# Minibinder design against the lactose phosphotransferase system repressor

The target was the lactose phosphotransferase system repressor from Actinomycetes.

Target sequence: MLAQERRSLILEDLRTQGGVETDDIAQRYGVSVETVRRDLLELEKLALLKRVYGGAISIAVTSRSEAPHSERENIASEQKAQIAERVAELIPESGTVFLDLGTTVEAVARAFPSSFSGTIVTASLRAVGTLSRLERAEIIVSGGRLRKSELSLSGTMATSFLDGLYPDLAVISIGAITADAGVTDYDFDEMHVKQSVLANSQTAVVVADSSKFGKTAPFKLCDVEIPTYIATDSGLDQSAIDALKDRGAQLLLADA

Starting binder sequence: SRFAEILEEAYEAARANDMDKLFEAAIRFIREADDDDDDEEEAEFVLRKIREYVQEAVRRRDR

The two are predicted to dock like this:
Amino acid sequence: MLAQERRSLILEDLRTQGGVETDDIAQRYGVSVETVRRDLLELEKLALLKRVYGGAISIAVTSRSEAPHSERENIASEQKAQIAERVAELIPESGTVFLDLGTTVEAVARAFPSSFSGTIVTASLRAVGTLSRLERAEIIVSGGRLRKSELSLSGTMATSFLDGLYPDLAVISIGAITADAGVTDYDFDEMHVKQSVLANSQTAVVVADSSKFGKTAPFKLCDVEIPTYIATDSGLDQSAIDALKDRGAQLLLADA
Amino acid sequence: SRFAEILEEAYEAARANDMDKLFEAAIRFIREADDDDDDEEEAEFVLRKIREYVQEAVRRRDR
Repeated sequence: MLAQERRSLILEDLRTQGGVETDDIAQRYGVSVETVRRDLLELEKLALLKRVYGGAISIAVTSRSEAPHSERENIASEQKAQIAERVAELIPESGTVFLDLGTTVEAVARAFPSSFSGTIVTASLRAVGTLSRLERAEIIVSGGRLRKSELSLSGTMATSFLDGLYPDLAVISIGAITADAGVTDYDFDEMHVKQSVLANSQTAVVVADSSKFGKTAPFKLCDVEIPTYIATDSGLDQSAIDALKDRGAQLLLADA
Repeated sequence: SRFAEILEEAYEAARANDMDKLFEAAIRFIREADDDDDDEEEAEFVLRKIREYVQEAVRRRDR
């Protein structure tokens, strides 16, 4: 049996049974345990399985709650506070500020000076809760379809509202950045909003903690030189900094 | 290329969080990726795209 055929059958078993055991596969196909381990290593490149002791389990049966929102929010929380502190220096005393969704943007919302007297526009209901403490600010929430897992608004109504917006400052979250692929994200429906505010804002800041660098998501927002600033924490290594600057990115690096 | 339909199916399955269809696309890729006439660079590109779509679907599921 060709390795290609065996690997397709192993992946079929993962799809239908949720897992495979190395010894069972070795017996079934008349190959060594070492051969099966190599097969699982190759198949792991597709990210459809997680290797465990004695075999593999399908990614479809892994727990979605292994990192609940509160625990994921705590990951890189120090880095997000660093970014928020740095970005808060750009917040005007008044005028119009757009705040995107995401835990890094929520940290920026927490860092807003209490004296801010302008208008904040957002598609994030999580940000609204944080921003409601700002007694002098006007808060405008886009319309749209609620995405319950994110408590954010999206779809045609949200994009139509935001297409006519020209903020002084936009704070935009994204999923992944490299010097070569640019600024990328995972959610296609959010791209129109991000593209509109990126094009329409006087100052557009992309916020991303250092763990987002070196990765590429499926949908490109822009090249790295397009945002006014890309803001990140002190954990971004010098080689990544140099590569981004060589491509014309303007980096806002937080202090340690 | 001949993997274009597979990539489209994987992309659509990832957007729908349909892991069963993601597996089906990956299985078709493995069966159809033949060493004889395939560009190794193209096959590696397709593998990376499928991986990216799977990772995105998991991120959405867990978000």

All structures and binding effects described here were predicted by computation, not measured in a laboratory.

## Candidate 1

With R15E, I30V and D62N, predicted binding held about steady. On binder helix 2, I30 had touched target Q4, S8, L11 and L46 and hydrogen-bonded to Q4 through its backbone. The smaller valine kept target S8 and L11 but exchanged the others for R7 and L43, possibly an even trade. Binder position 15 made no lasting contact, and position 62 only grazed target S63. The starting design remained the template, the base for further mutations.

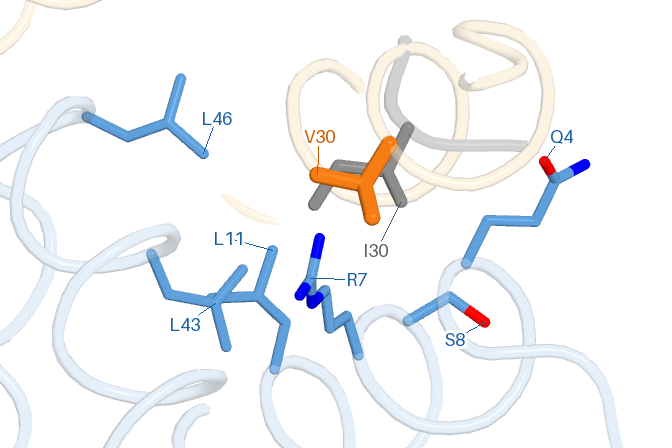
I30V among target Q4, R7, S8, L11, L43 and L46, with the old side chain gray, the new one orange and target residues blue. Each close-up shows one of several predicted models, with close polar atoms joined by dashes; the description keeps to bonds found in a majority of the models.

## Candidate 2

The verdict on R60L and D62Q was roughly neutral for predicted binding. Both lay near the end of binder helix 3, where position 60 had no stable partner and position 62 brushed target S63 before and after. Binder V58 gained contact with target I59 and S63, while binder R61 moved its hydrogen bond from the backbone of target I59 to that of A60. The template was kept.

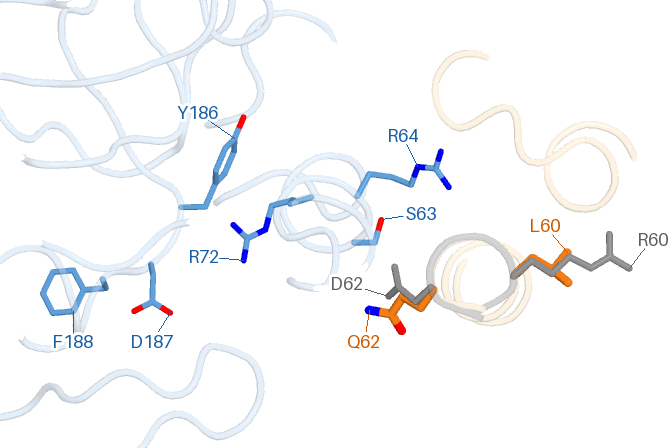
R60L and D62Q, shown with target S63, R64, R72, Y186, D187 and F188.

## Candidate 3

Carrying I30V, D62N and R63Q, the binder was predicted to attach about as firmly as the template. Valine again traded target Q4 and L46 for R7 and L43. Binder positions 62 and 63 stayed at or beyond the edge of the interface, which may explain why removing their charges mattered little. Nothing was carried forward.

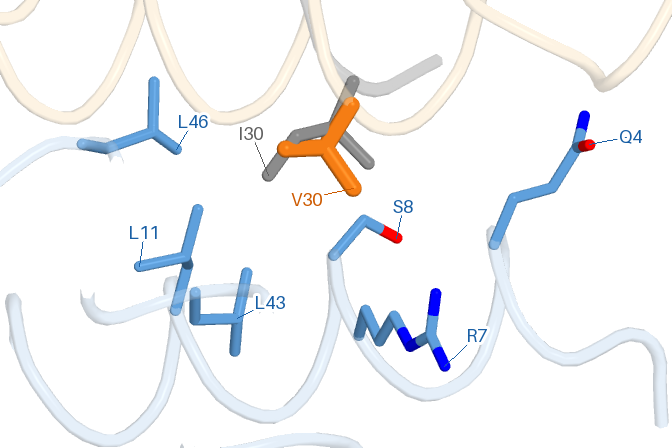
I30V beside target Q4, R7, S8, L11, L43 and L46.

## Candidate 4

When the binder underwent E24R and V54T, the complex was predicted to form more readily. On helix 2, E24 had only skimmed target R15, whereas arginine lay against it despite their like charges. On helix 3, threonine, similar in shape to valine, preserved the contacts with target A47 and L48. Binder L22 also reached target L48, and binder F23 reached target S58.

The added packing may have outweighed the charge repulsion, though neither mutation was tested alone. This candidate became the template.

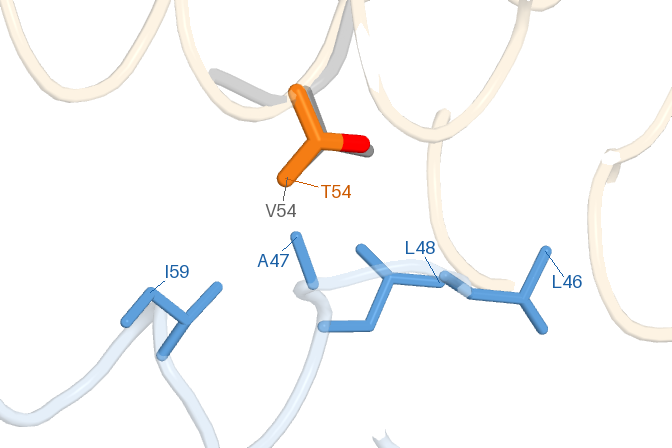
V54T with target L46, A47, L48 and I59.

## Candidate 5

Predicted binding with I30V and R31L worsened sharply. Binder position 30 went from touching target Q4, S8 and L46 to touching R7, S8 and L11. Leucine at 31 kept the arginine's contact with target S8 and added E5, while binder F23 lost target S58. A hydrophobic side chain may be a poor match for that polar patch, but these modest shifts did not account for so large a drop. The template was unchanged.

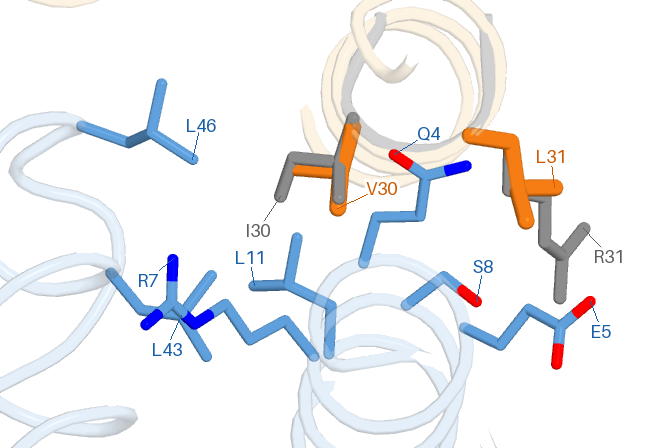
I30V and R31L near target Q4, E5, R7, S8 and L11, with the old binder overlaid on the new pose.

## Candidate 6

I30K, D34Q and T54L greatly lowered predicted affinity. The candidate could not be placed reliably on the target, so its contacts were unknown. In the template, I30 had met target Q4, S8 and L46, D34 had brushed target Q4, and T54 had rested on target A47 and L48. Burying a lysine's charge or crowding position 54 could each have been responsible. The mutations were dropped.

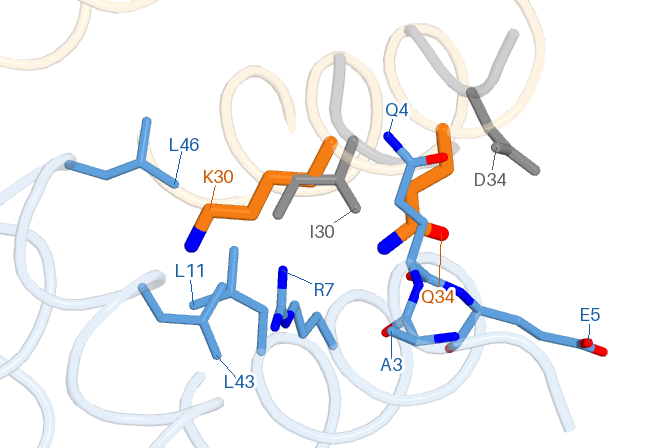
I30K and D34Q laid onto the template's pose, near target Q4, R7, L11, L43 and L46.

## Candidate 7

With D34L and I50F, modelled binding weakened greatly. Binder position 34 still only grazed target Q4, and phenylalanine on helix 3 met target L46 as isoleucine had. Nearby contacts shifted: binder R51 moved its packing from target L46 to A47, binder L47 gained target L46, and binder I30 gained target R7. The ring may have been too bulky there, although a cost from leucine at 34 could not be excluded. The template stood.

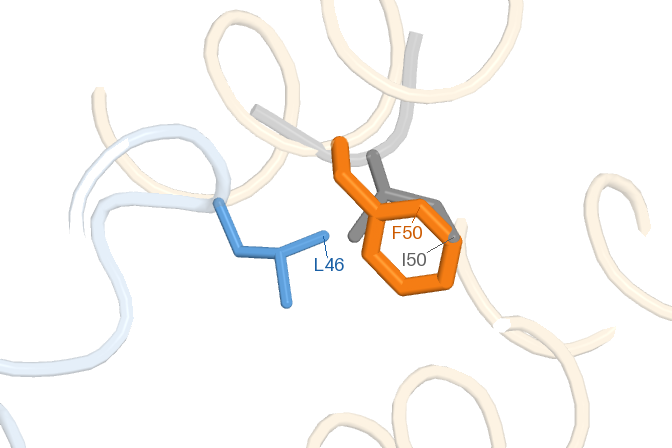
I50F beside target L46.

## Candidate 8

The combination of I30V, D34G and V46A was computed to be stabilizing for binding. Valine at 30 sat against target R7, S8 and L11, where isoleucine had met Q4, S8 and L46. Glycine at 34 stayed in marginal contact with target Q4, and binder position 46, on helix 3, had no lasting target contact in either form.

I30V had brought no gain in other combinations, so the smaller residues at 34 and 46 may have helped the helices settle, but the contacts did not show how. All three mutations entered the template, joining E24R and V54T.

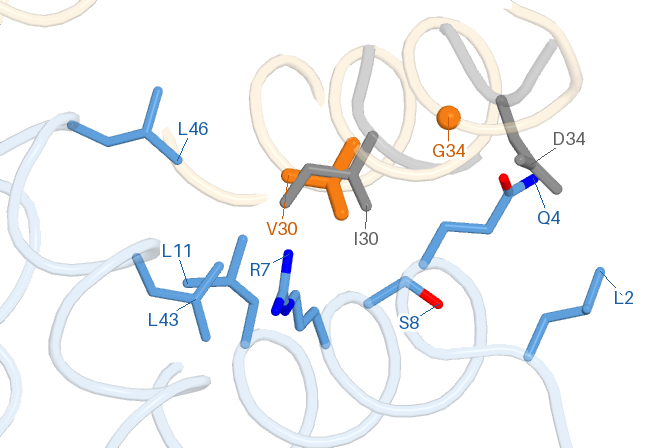
I30V and D34G with target Q4, R7, S8, L11, L43 and L46.

## Candidate 9

Carrying K21E, F23Y and D62N, the binder was expected to attach far less firmly. On helix 2, F23 had nestled among target L11, L14, R15, L48 and S58. Tyrosine kept most of that packing and hydrogen-bonded to target S58 and the L48 backbone. Binder N62 formed hydrogen bonds with target S63 and S65, while binder position 21 stayed off the interface.

However, binder R61 lost its bond to target I59, and binder R51 its packing against target K45. New hydrogen bonds did not ensure a gain, and no single mutation could be blamed. The template was retained.

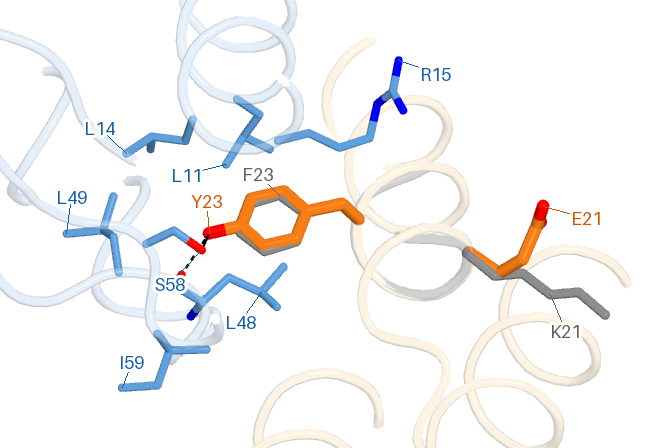
F23Y and K21E with target L11, L14, R15, L48 and S58, the old binder superimposed on the new pose.

## Candidate 10

After F23Y, R31L and L47E, the complex was predicted to form about as readily as before. Tyrosine kept the phenylalanine's contacts and added hydrogen bonds to target S58 and the L48 backbone. Binder position 31 lost its backbone bond to target Q4 and gained contact with E5. On helix 3, glutamate at 47 touched target L46 as well as K45, but came near the like charge of target E42. The pose shifted, and gains and losses may have cancelled. The template stayed.

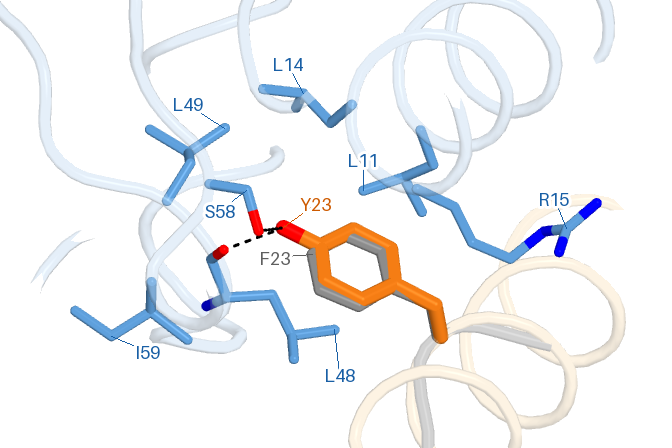
F23Y among target L11, L14, R15, L48 and S58, with the old binder laid onto the new pose.

## Candidate 11

Computed binding with F23Y and R61M worsened. Tyrosine again hydrogen-bonded to target S58 and the L48 backbone. On helix 3, R61 had hydrogen-bonded to target T62 and the I59 backbone, whereas methionine, whose side chain cannot donate such bonds, merely brushed target S63. Losing that polar anchor was a plausible cause, though the tyrosine may have contributed. Neither mutation was kept.

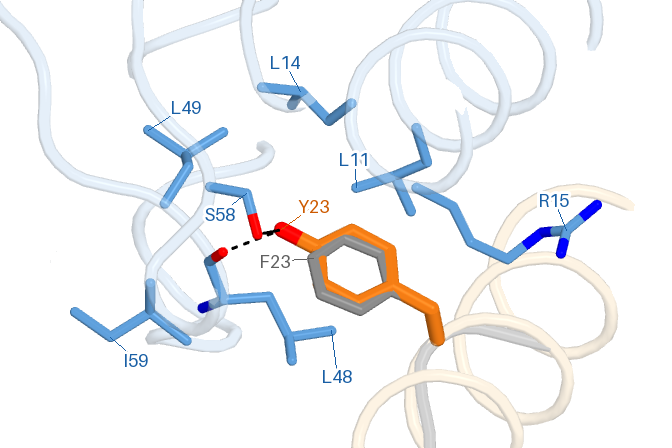
F23Y surrounded by target L11, L14, R15, L48, S58 and I59.

## Candidate 12

F23Y, D35T and L47Q left predicted affinity essentially unchanged. Tyrosine preserved the ring's packing and bonded to target S58 and L48, and glutamine at 47 reached target L46 in addition to K45. Meanwhile, binder positions 31 and 35 lost their backbone hydrogen bonds to target Q4. The tyrosine's bonds may at best have repaid the cost of taking its hydroxyl out of water. The template was not replaced.

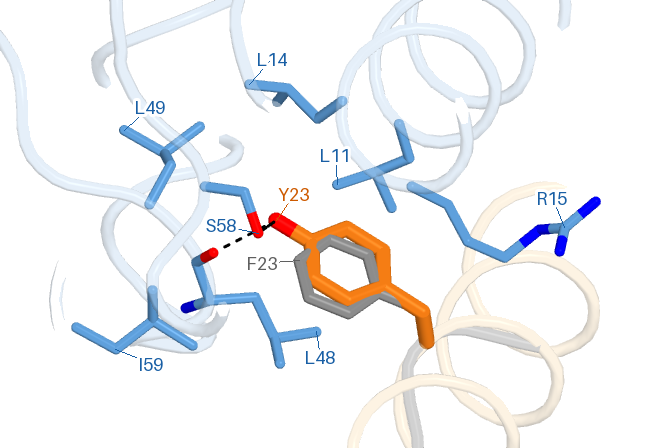
F23Y with target L11, L14, R15, L48 and S58, the old binder overlaid on the new pose.

## Candidate 13

With V30Q and I50R, predicted binding weakened severely, and no dependable pose emerged. In the template, V30 had lain against target R7, S8 and L11, and I50 against target L46. Both mutations put long polar side chains where hydrophobic ones had covered target leucines, which probably disrupted the nonpolar center of the interface. Both were discarded.

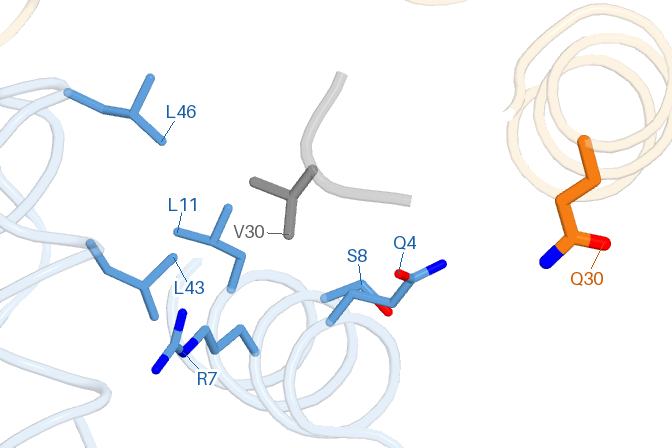
V30Q laid onto the template's pose, among target Q4, R7, S8, L11, L43 and L46.

## Candidate 14

The predicted verdict on R24D and L47H was destabilizing for binding. Aspartate at 24 replaced the arginine's packing against target R15 with a salt bridge, but binder D20 lost its own salt bridge to that residue. The charge pairing thus seemed only to have moved. Histidine at 47 added target L46 to the leucine's contact with K45, while binder R51 stopped packing against target K45. Either mutation could have caused the decline, and the template was kept.

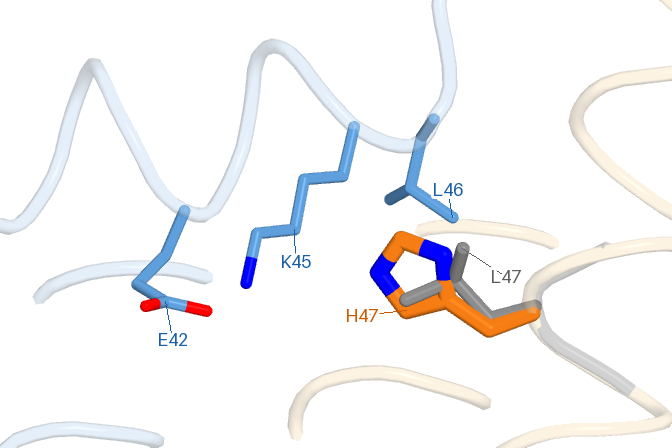
L47H near target E42, K45 and L46, with the old binder superimposed on the new pose.

## Candidate 15

Carrying I27N, F29I and L47V, the binder was predicted to attach much less firmly. Its placement was too uncertain to assign contacts. In the template, I27 had covered target L11 and E12, F29 target L46, and L47 target K45. Making the first polar and shrinking the others probably removed too much hydrophobic surface, and might also have loosened the binder's fold. None was carried forward.

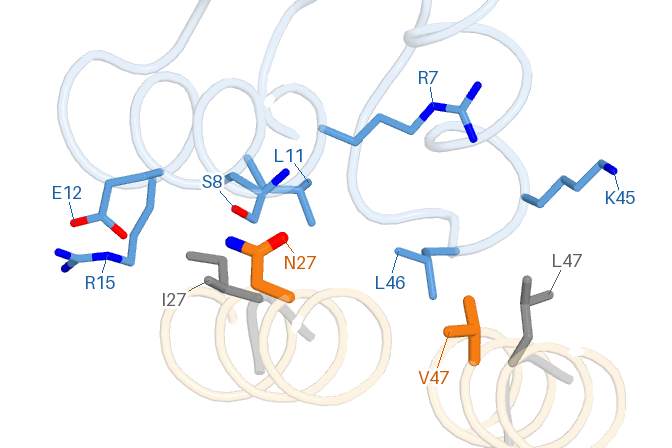
I27N and L47V laid onto the template's pose, with target L11, E12, R15, K45 and L46.

## Candidate 16

When the binder underwent R31L, R61M and D62N, the complex was expected to form less readily. Leucine at 31 retained the contacts with target Q4 and S8 and added E5, and binder position 62 still grazed target S63. Methionine at 61 gave up the arginine's hydrogen bonds to target I59 and T62. Candidate 11 had shared both this loss and the decline, suggesting that R61 mattered, although it was not changed alone. The template stood.

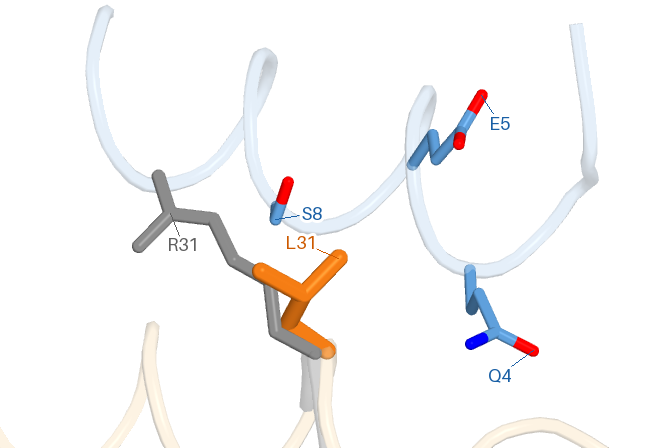
R31L beside target Q4, E5 and S8.

## Candidate 17

Modelled binding with V30Y and R51V worsened greatly. Tyrosine reached target Q4 and L43 in addition to the valine's partners, R7, S8 and L11. Valine at 51, on helix 3, still touched target K45 and L46 but lacked the arginine's hydrogen bond to the K45 backbone. Binder M19, L22 and F29 lost target A60, L48 and L46, respectively, suggesting that the large ring had levered helix 2 away. The template was retained.

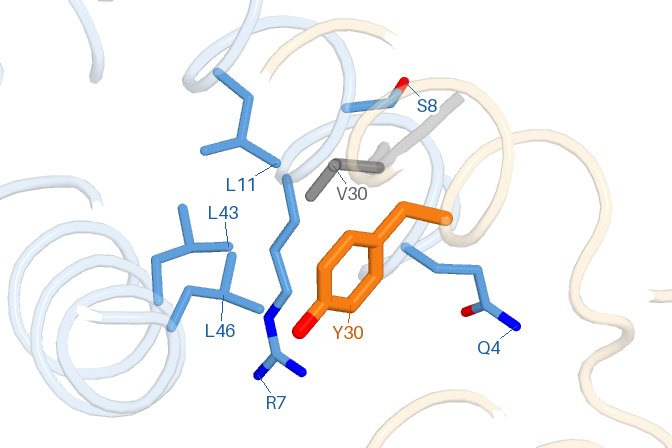
V30Y among target Q4, R7, S8, L11, L43 and L46.

## Candidate 18

V30L and Q55A lowered predicted affinity. Leucine kept the valine's contacts and added target L46, while alanine on helix 3 gave up a faint contact with target A47. Binder R31 lost its backbone bond to target Q4, and binder D20 its packing against target R15. The longer side chain at 30 may have nudged helix 2, though its effect could not be separated from that of Q55A. Neither mutation was adopted.

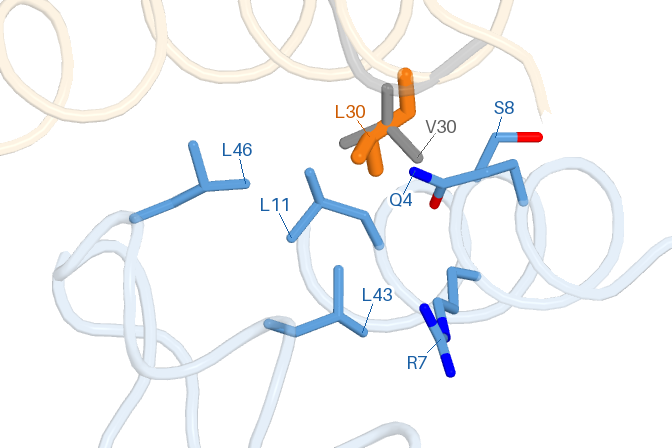
V30L with target Q4, R7, S8, L11, L43 and L46.

## Final design

Candidate 8 was the best overall, carrying E24R, I30V, D34G, V46A and V54T. It was predicted to bind better than the starting design, and its interface was modelled with confidence.

Final binder sequence: SRFAEILEEAYEAARANDMDKLFRAAIRFVREAGDDDDDEEEAEFALRKIREYTQEAVRRRDR

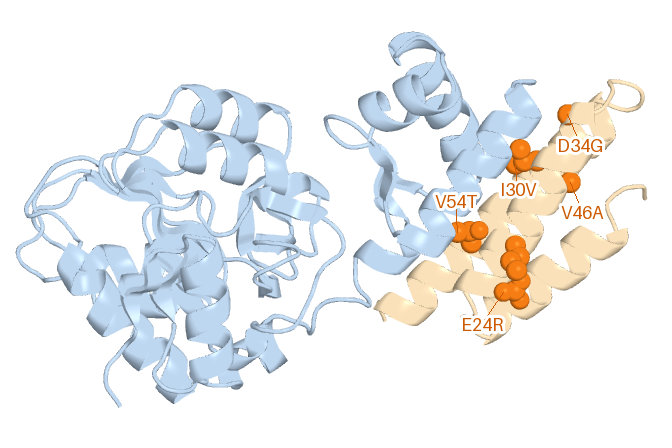
The final complex, with the target pale blue, the binder pale orange and side chains that differ from the start as orange spheres.

## What the predictions favored

The predictions favored a hydrophobic face on binder helices 2 and 3, covering target L11, L14, L46 and L48. Binder L22, F23, I27, F29, V30 and I50 supplied it, with a compact threonine at 54 against target A47 and L48. Position 30 suited valine or isoleucine, both nonpolar and branched close to the backbone. Phenylalanine sufficed at 23, where no candidate with tyrosine improved on its template.

Polar contacts surrounded this face. Binder D20 formed a salt bridge with target R15, with binder R24 packed alongside. The favored designs kept arginine at 51 to bond to the target K45 backbone, and at 61 to reach target I59 and T62. The binder backbone at 31 and 35 held target Q4, while positions 60, 62 and 63 appeared to contribute little.

The predictions disfavored candidates with longer, polar or aromatic residues at binder position 30, phenylalanine or arginine at 50, asparagine at 27, leucine at 54, or a lost arginine at 24, 51 or 61. Because every candidate combined mutations, these preferences remained inferences. Overall, a new contact seemed to offer little when it came at the expense of existing packing or hydrogen bonds.